Student: The target is a DUF427 domain-containing protein from Rhodococcus: MQVSIAGAVVAETRKPVLLFETRLPVRYYLPSADVDFSVLEETDLHTSCPYKGTARYWSFTGPPRAENLAWSYPDPLPAVAPIAGHIAFYDEKVDLVVDGVPVPRPGG

The starting minibinder is: GLSLLEKVKAYKKMFQKQLKKVEGLEGEKEEIRKESLRNKIDIAERYIAFLEGYGAEPDGLLIMFVFTAGIAETYYFSN

Co-folded model of the target and the binder:
Amino acid sequence: MQVSIAGAVVAETRKPVLLFETRLPVRYYLPSADVDFSVLEETDLHTSCPYKGTARYWSFTGPPRAENLAWSYPDPLPAVAPIAGHIAFYDEKVDLVVDGVPVPRPGG
Amino acid sequence: GLSLLEKVKAYKKMFQKQLKKVEGLEGEKEEIRKESLRNKIDIAERYIAFLEGYGAEPDGLLIMFVFTAGIAETYYFSN
């Protein structure tokens, strides 16, 4: 799996965690070791989910800049423990490719 | 061994069988049970559609996180 923004590869992994949740789009969680943090900037945004924990966020530094397009749960609740140390991206803000095949963007 | 696709299809069939057994039952607990089973079937169908559309199985972990009426259930699938 490869994640690109404006033609720049920002992450690549062979071991993503796929999270399918009730009433939410599928999300692809990539190990942080496989993410190029030199092109990402952590922000002050934090959100809390009663079922996953508290997320912290990153922006793509550009060009072009993309605000808060990636997140992680550093201390996830037990039900989703395997997403610990993984980074997810909004599908609508990045280009996702699996084995040379683009992943369809969510329609809604 | 079964593929990820075959494992998820087997789980979907199991939930469908369970739903059929309880579909005619009435009551608050029975309606929550039926809604939980429908949610599990829906998530399994989305995964099946993903794997069939992609044409290959990822070498990672799949988490099915099913939330119904304040109760969360998690299922893990891997190669």
């Amino acid at each position: 799996m490869q994640v690109s923004i404006a033609g720049a590869v920002v992450a690549e992994t062979r071991k993503p965690v796929l999270l399918f949740e009730t009433r939410l789009p599928v999300r692809y969680y990539l190990p942080s070791a496989d993410v190029d943090f030199s092109v990402l900037e952590e922000t002050d945004l934090h959100t809390s989910c009663p079922y996953k924990g508290t997320a912290r966020y990153w922006s793509f530094t550009g060009p072009p800049r993309a605000e808060n397009l990636a997140w992680s749960y550093p201390d996830p609740l037990p039900a989703v423990a395997p997403i610990a140390g993984h980074i997810a991206f909004y599908d609508e803000k990045v280009d996702l490719v699996v084995d040379g095949v683009p992943v369809p963007r969510p329609g809604g | 061994g079964l593929s990820l696709l075959e494992k998820v299809k087997a789980y979907k069939k199991m939930f469908q069988k369970q739903l059929k057994k309880v579909e005619g039952l009435e009551g608050e607990k029975e309606e929550i049970r039926k809604e939980s089973l429908r949610n599990k079937i829906d998530i399994a169908e989305r995964y099946i559609a993903f794997l069939e559309g992609y044409g290959a199985e990822p070498d990672g972990l799949l988490i099915m996180f099913v939330f119904t009426a304040g109760i969360a259930e998690t299922y893990y699938f891997s190669n």

All structures and outcomes here are computed predictions, untested by experiment.

If you try p.Phe65His in the binder, what outcome do you anticipate?

Tutor: A predicted improvement, so this becomes the current lead. Both residues, on the binder's first strand, pair with the backbone of target Phe20 and Thr22 and lie against Glu21, Tyr51 and Val80. Histidine adds a hydrogen bond to target Glu21, so a polar ring probably suits that acidic neighbour better.

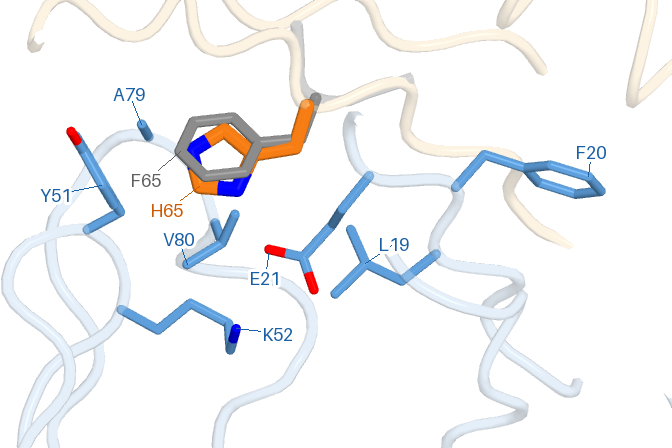
Binder p.Phe65His near target Glu21, Tyr51 and Val80, with the old side chain gray, the new one orange and target residues blue. Dashes in these pictures mark polar contacts in a single prediction; the text counts only contacts that most of the models share.

Student: Explain what p.Leu61Gly with p.Phe67His does to binding.

Tutor: The pair impairs predicted binding. On the first strand, Gly61 loses leucine's contacts with target Val17 and Pro82 and its backbone bond to Pro16. Binder His67 still meets target Thr22 and Tyr51 but leaves Glu21. Either mutation could be responsible.

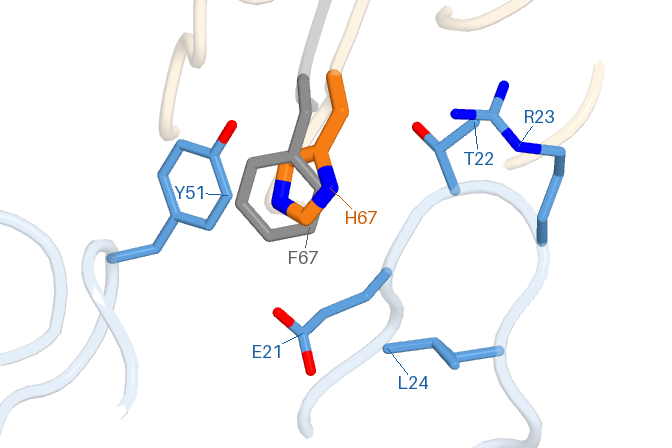
Binder p.Phe67His beside target Glu21, Thr22 and Tyr51.

Student: I'm tempted to drop p.Ile43Arg with p.Tyr54Phe. Would I miss a better binder?

Tutor: No, predicted binding declines sharply, and the variant has no reliable placement. In the current lead's second helix, Ile43 rests against target Phe20, Glu21 and Thr22, and Tyr54 against target Val98 and Val103. A long, charged arginine may fit poorly, but this pair cannot separate the effects.

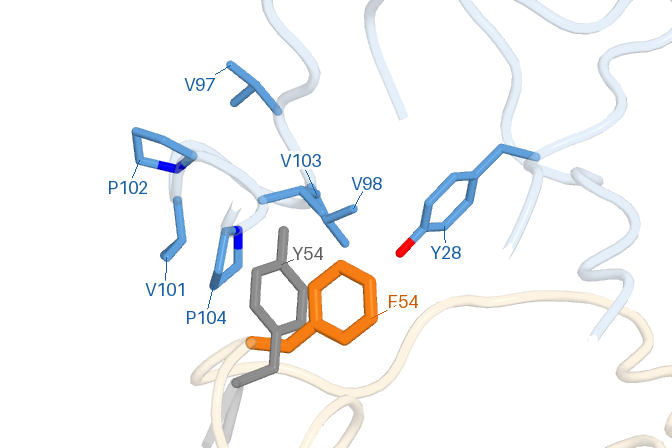
Binder p.Tyr54Phe near target Val98 and Val103.

Student: Is p.Tyr54Phe with p.Ile63Trp stronger or weaker than the current lead?

Tutor: Much weaker, as modelled, with no dependable bound structure. Binder Ile63 sits mid-strand, pairing with the backbone of target Leu18 and Phe20 while its side chain nestles among Val17, Leu19 and Pro82. Tryptophan may be too bulky there, though it is not the only mutation.

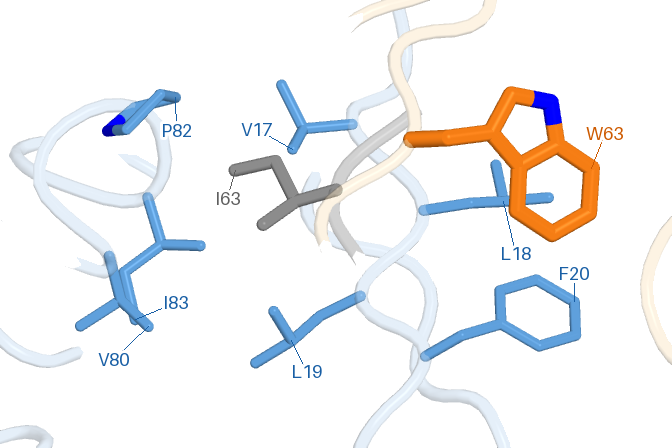
Binder p.Ile63Trp among target Val17, Leu19 and Pro82.

Student: What do you anticipate from p.His65Gln, p.Phe67Pro and p.Ala72Leu together?

Tutor: A large predicted decline, leaving the binding arrangement uncertain. All three original residues touch target Tyr51. Proline removes an aromatic ring and lacks a backbone NH, so it could disturb the binder strand's bonding to target Thr22, but the other mutations may also contribute.

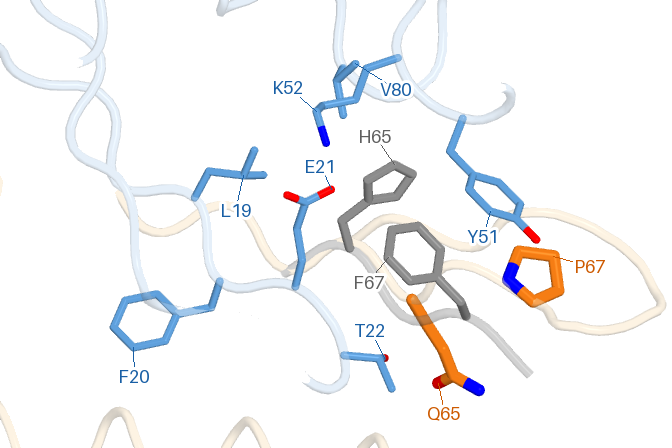
Binder p.His65Gln and p.Phe67Pro, overlaid on the current lead's pose, near target Glu21, Thr22 and Tyr51.

Student: What does p.Leu61Ile with p.Ala72Met do?

Tutor: It weakens computed binding. Binder Ile61 keeps its backbone bonds but loses target Val17 and Pro82, while Met72, on the binder's second strand, touches target Tyr51 as alanine does. Contacts also shift at binder Tyr54 and Tyr76, so no single cause stands out.

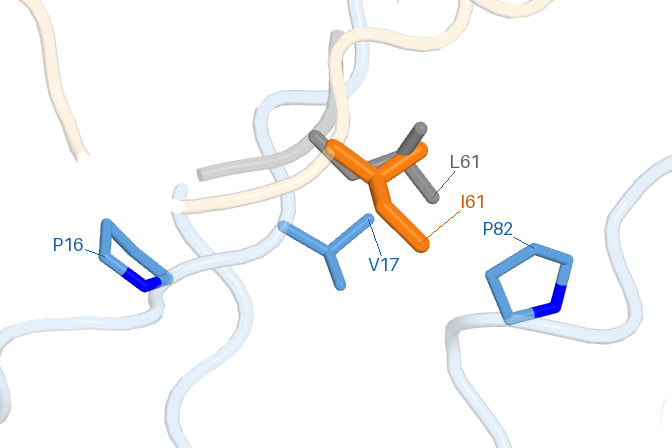
Binder p.Leu61Ile beside target Pro16, Val17 and Pro82.

Student: Would skipping p.His65Ile mean missing a better binder?

Tutor: No, binding is expected to decline. Isoleucine keeps the strand pairing and even reaches target Leu19, but cannot hydrogen-bond to target Glu21 with its side chain. Since phenylalanine also trails histidine, that polar bond seems more valuable here than hydrophobic contact.

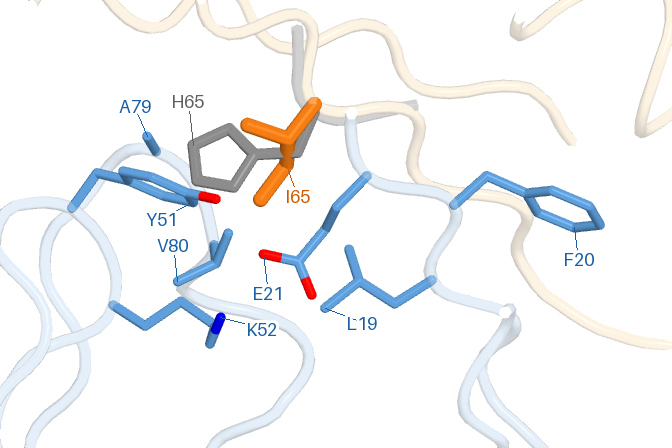
Binder p.His65Ile near target Leu19, Glu21 and Tyr51.

Student: Is the p.Gly70Met variant stronger or weaker than the current lead?

Tutor: Far weaker in the prediction, with no trustworthy placement. Binder Gly70 only grazes target Tyr51, so contacts explain little. It lies in the loop between the binder's strands, where the turn may need backbone angles that glycine adopts most easily.

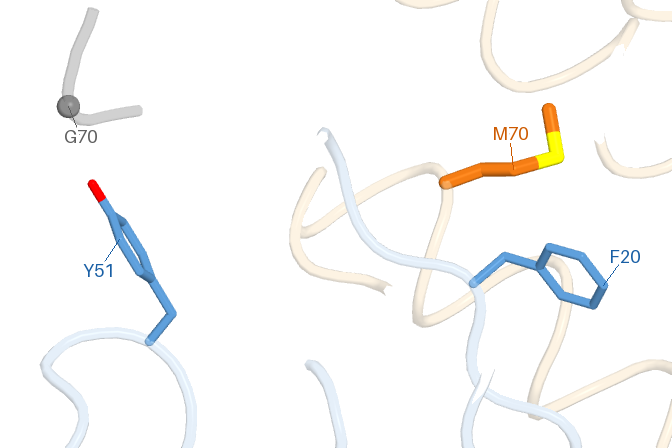
Binder p.Gly70Met, overlaid on the current lead's pose, with target Phe20 and Tyr51.

Student: What would you expect from p.Glu35Thr, p.Asn39Thr and p.Tyr76Ile?

Tutor: A steep decline in predicted binding, and no reliable complex. In the current lead, Glu35 has no consistent target contact and Asn39 touches target Thr22. Binder Tyr76, on the second strand, leans on target Pro82 and hydrogen-bonds to the Ala79 backbone. Isoleucine's side chain cannot make that bond, which is one possible cause.

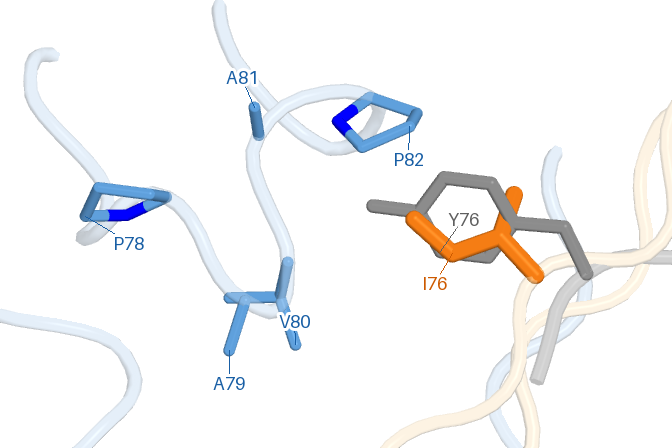
Binder p.Tyr76Ile near target Ala79 and Pro82.

Student: Explain the effect of p.Thr74Met.

Tutor: It impairs modelled binding. This second-strand residue keeps touching target Ala79 and now reaches Val80, while binder His65 loses its own contact with that valine. The longer side chain may be displacing a useful neighbour.

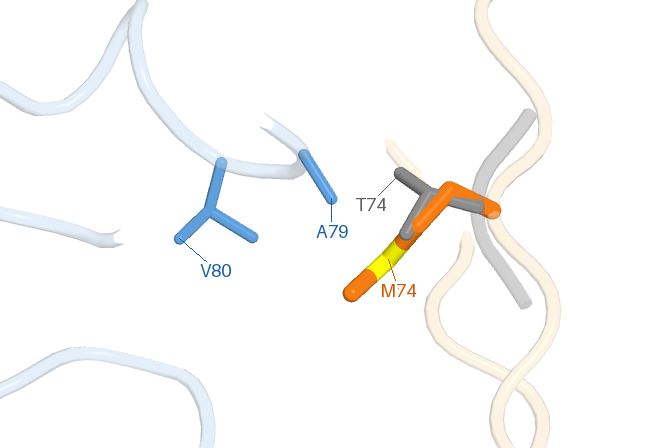
Binder p.Thr74Met beside target Ala79 and Val80.

Student: I'm tempted to drop p.Gly53Glu with p.Gly60Met. Would I miss a better binder?

Tutor: Yes, keep it: predicted binding is far better, and it becomes the current lead. In the loop before the binder's first strand, Gly60 only brushes target Pro16, whereas Met60 settles against Pro16 and Leu18. Binder position 53, on the second helix, goes from no steady contact to skimming target Val101. Binder Tyr47 also gains hydrogen bonds to the backbone of target Leu18 and Phe20. Methionine covering nonpolar surface is a plausible explanation, but neither mutation appears alone.

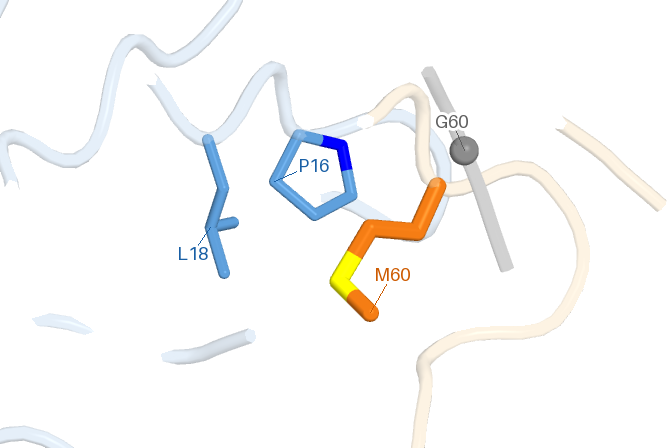
Binder p.Gly60Met beside target Pro16 and Leu18.

Student: Is p.Tyr47Phe with p.Leu61Val stronger or weaker than that?

Tutor: Stronger, by prediction, so both carry forward. Binder Phe47 stays against target Phe20 but loses tyrosine's hydrogen bonds. Binder Val61 keeps its backbone pairing but gives up target Val17 and Pro82. These losses do not explain the gain.

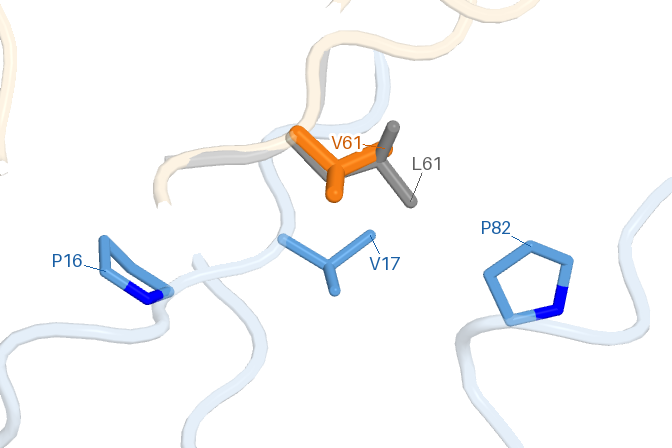
Binder p.Leu61Val near target Pro16, Val17 and Pro82.

Student: What do you anticipate from p.Phe47Met, p.Val61Leu and p.Ala72Thr?

Tutor: A computed improvement, making this the current lead. Restoring binder Leu61 recovers contact with target Val17 and Pro82. Binder Met47 still meets target Phe20, and binder Thr72 still meets target Tyr51. Leucine's reach may help, though the credit belongs to the trio.

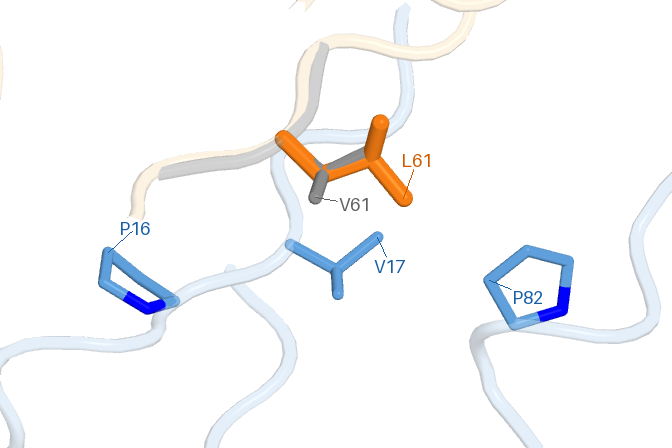
Binder p.Val61Leu with target Pro16, Val17 and Pro82.

Student: What does p.Asp59Asn with p.Leu61Glu do?

Tutor: It leaves predicted binding about the same, so the current lead stays. In the binder loop, Asn59 preserves the backbone bond to target Arg14 and the contact with Lys15. Binder Glu61 loses target Val17 but retains Pro82 and both backbone bonds, suggesting that pairing matters more here than a particular side chain.

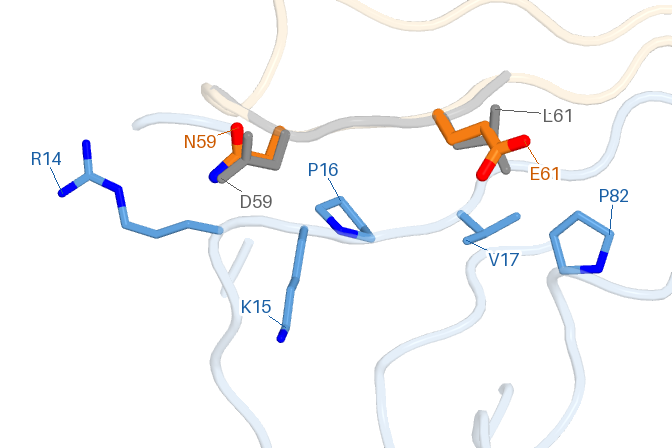
Binder p.Leu61Glu and p.Asp59Asn near target Arg14, Lys15, Val17 and Pro82.

Student: Would I lose a better binder by omitting the variant with p.Glu57Phe, p.Met60Asn and p.Leu61Met?

Tutor: No, modelled binding declines. In the binder loop, Phe57 loses glutamate's hydrogen bonds to the backbone of target Met1 and Asp99. Binder Asn60 trades nonpolar contact with target Pro16 and Leu18 for a hydrogen bond to the Pro16 backbone. Binder Met61 and Asp59 lose backbone bonds to target Pro16 and Arg14, respectively. The whole segment appears to loosen.

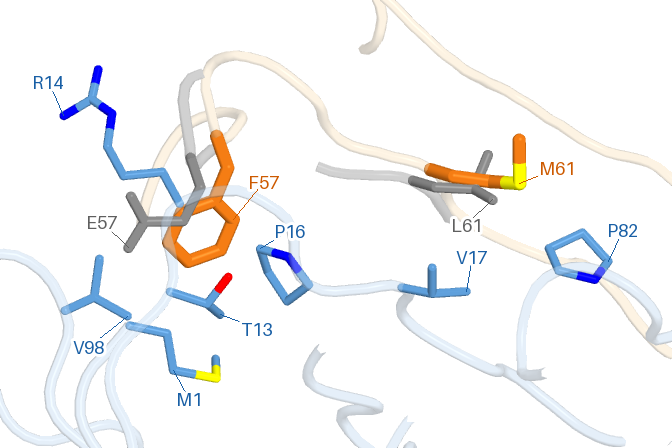
Binder p.Glu57Phe and p.Leu61Met near target Met1, Pro16, Pro82 and Val98.

Student: Is p.Tyr54Phe alone stronger or weaker than the current lead?

Tutor: Neither: it is predicted to be about on par and is not carried forward. Both rings contact target Val98, Val101, Val103 and Pro104, so the hydroxyl looks dispensable. That points toward p.Ile43Arg and p.Ile63Trp in the earlier steep declines, although the surrounding sequence differs.

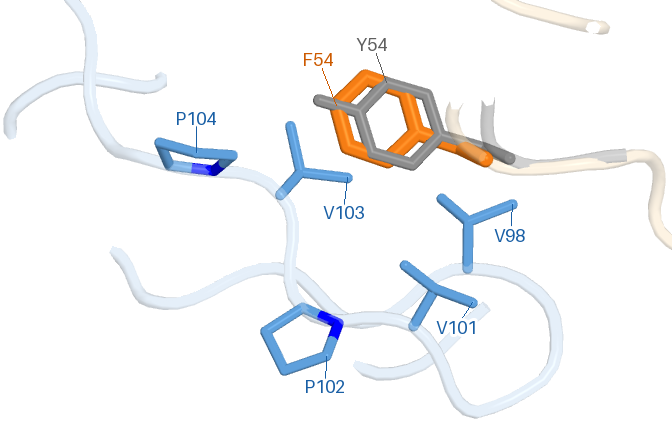
Binder p.Tyr54Phe among target Val98, Val101, Val103 and Pro104.

Student: What outcome do you expect from p.Asn39Val?

Tutor: Essentially no predicted change, so the current lead stands. Either side chain on this helix touches target Thr22. Binder Phe50 loses target Phe20 and binder Thr72 loses target Tyr51, apparently at little cost.

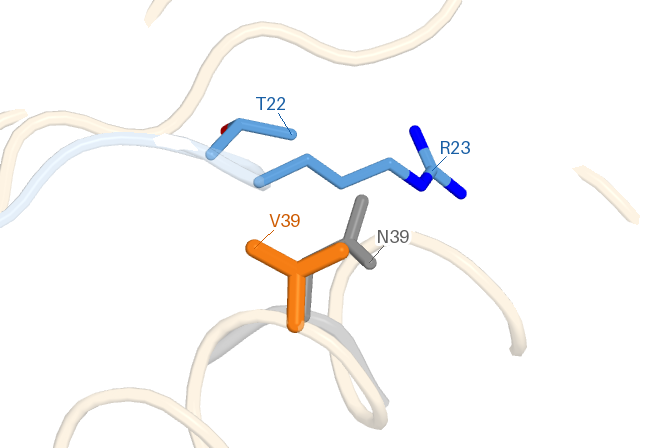
Binder p.Asn39Val beside target Thr22 and Arg23.

Student: Which variant ranks best overall?

Tutor: The one carrying p.Tyr47Met, p.Gly53Glu, p.Gly60Met, p.Phe65His and p.Ala72Thr, predicted to bind far better than the start: GLSLLEKVKAYKKMFQKQLKKVEGLEGEKEEIRKESLRNKIDIAERMIAFLEEYGAEPDMLLIMHVFTAGITETYYFSN

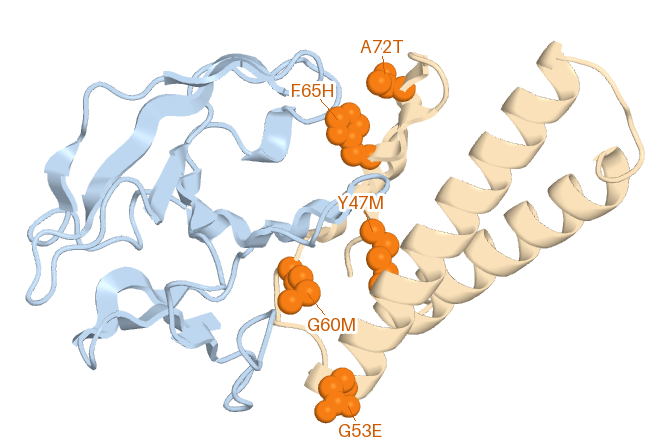
The final complex, with the target pale blue, the binder pale orange and side chains differing from the start as orange spheres.

Student: What does this target want from a binder?

Tutor: The predictions favor a strand whose positions 61, 63 and 65 pair with the target backbone from Pro16 to Thr22. Along it, they favor isoleucine at 63, histidine at 65 to bond with target Glu21, and phenylalanine at 67 against target Tyr51. Leucine suits binder position 61, though valine and glutamate are tolerated in some combinations.

On the binder helix, they favor nonpolar side chains at 43, 47 and 50 around target Phe20, with binder Arg46 bonding to the target backbone and an aromatic ring at 54 on the target's valine-rich patch. The best variant also has Met60 over target Pro16 and Leu18, introduced alongside binder Glu53, and keeps binder Glu57 and Tyr76 hydrogen-bonded to the target backbone.

They disfavor purely hydrophobic side chains at binder position 65 and methionine in place of Gly70 or Thr74. Less certainly, because the evidence comes from combined mutations, they also disfavor arginine at 43, glycine at 61, tryptophan at 63, proline at 67 and isoleucine at 76.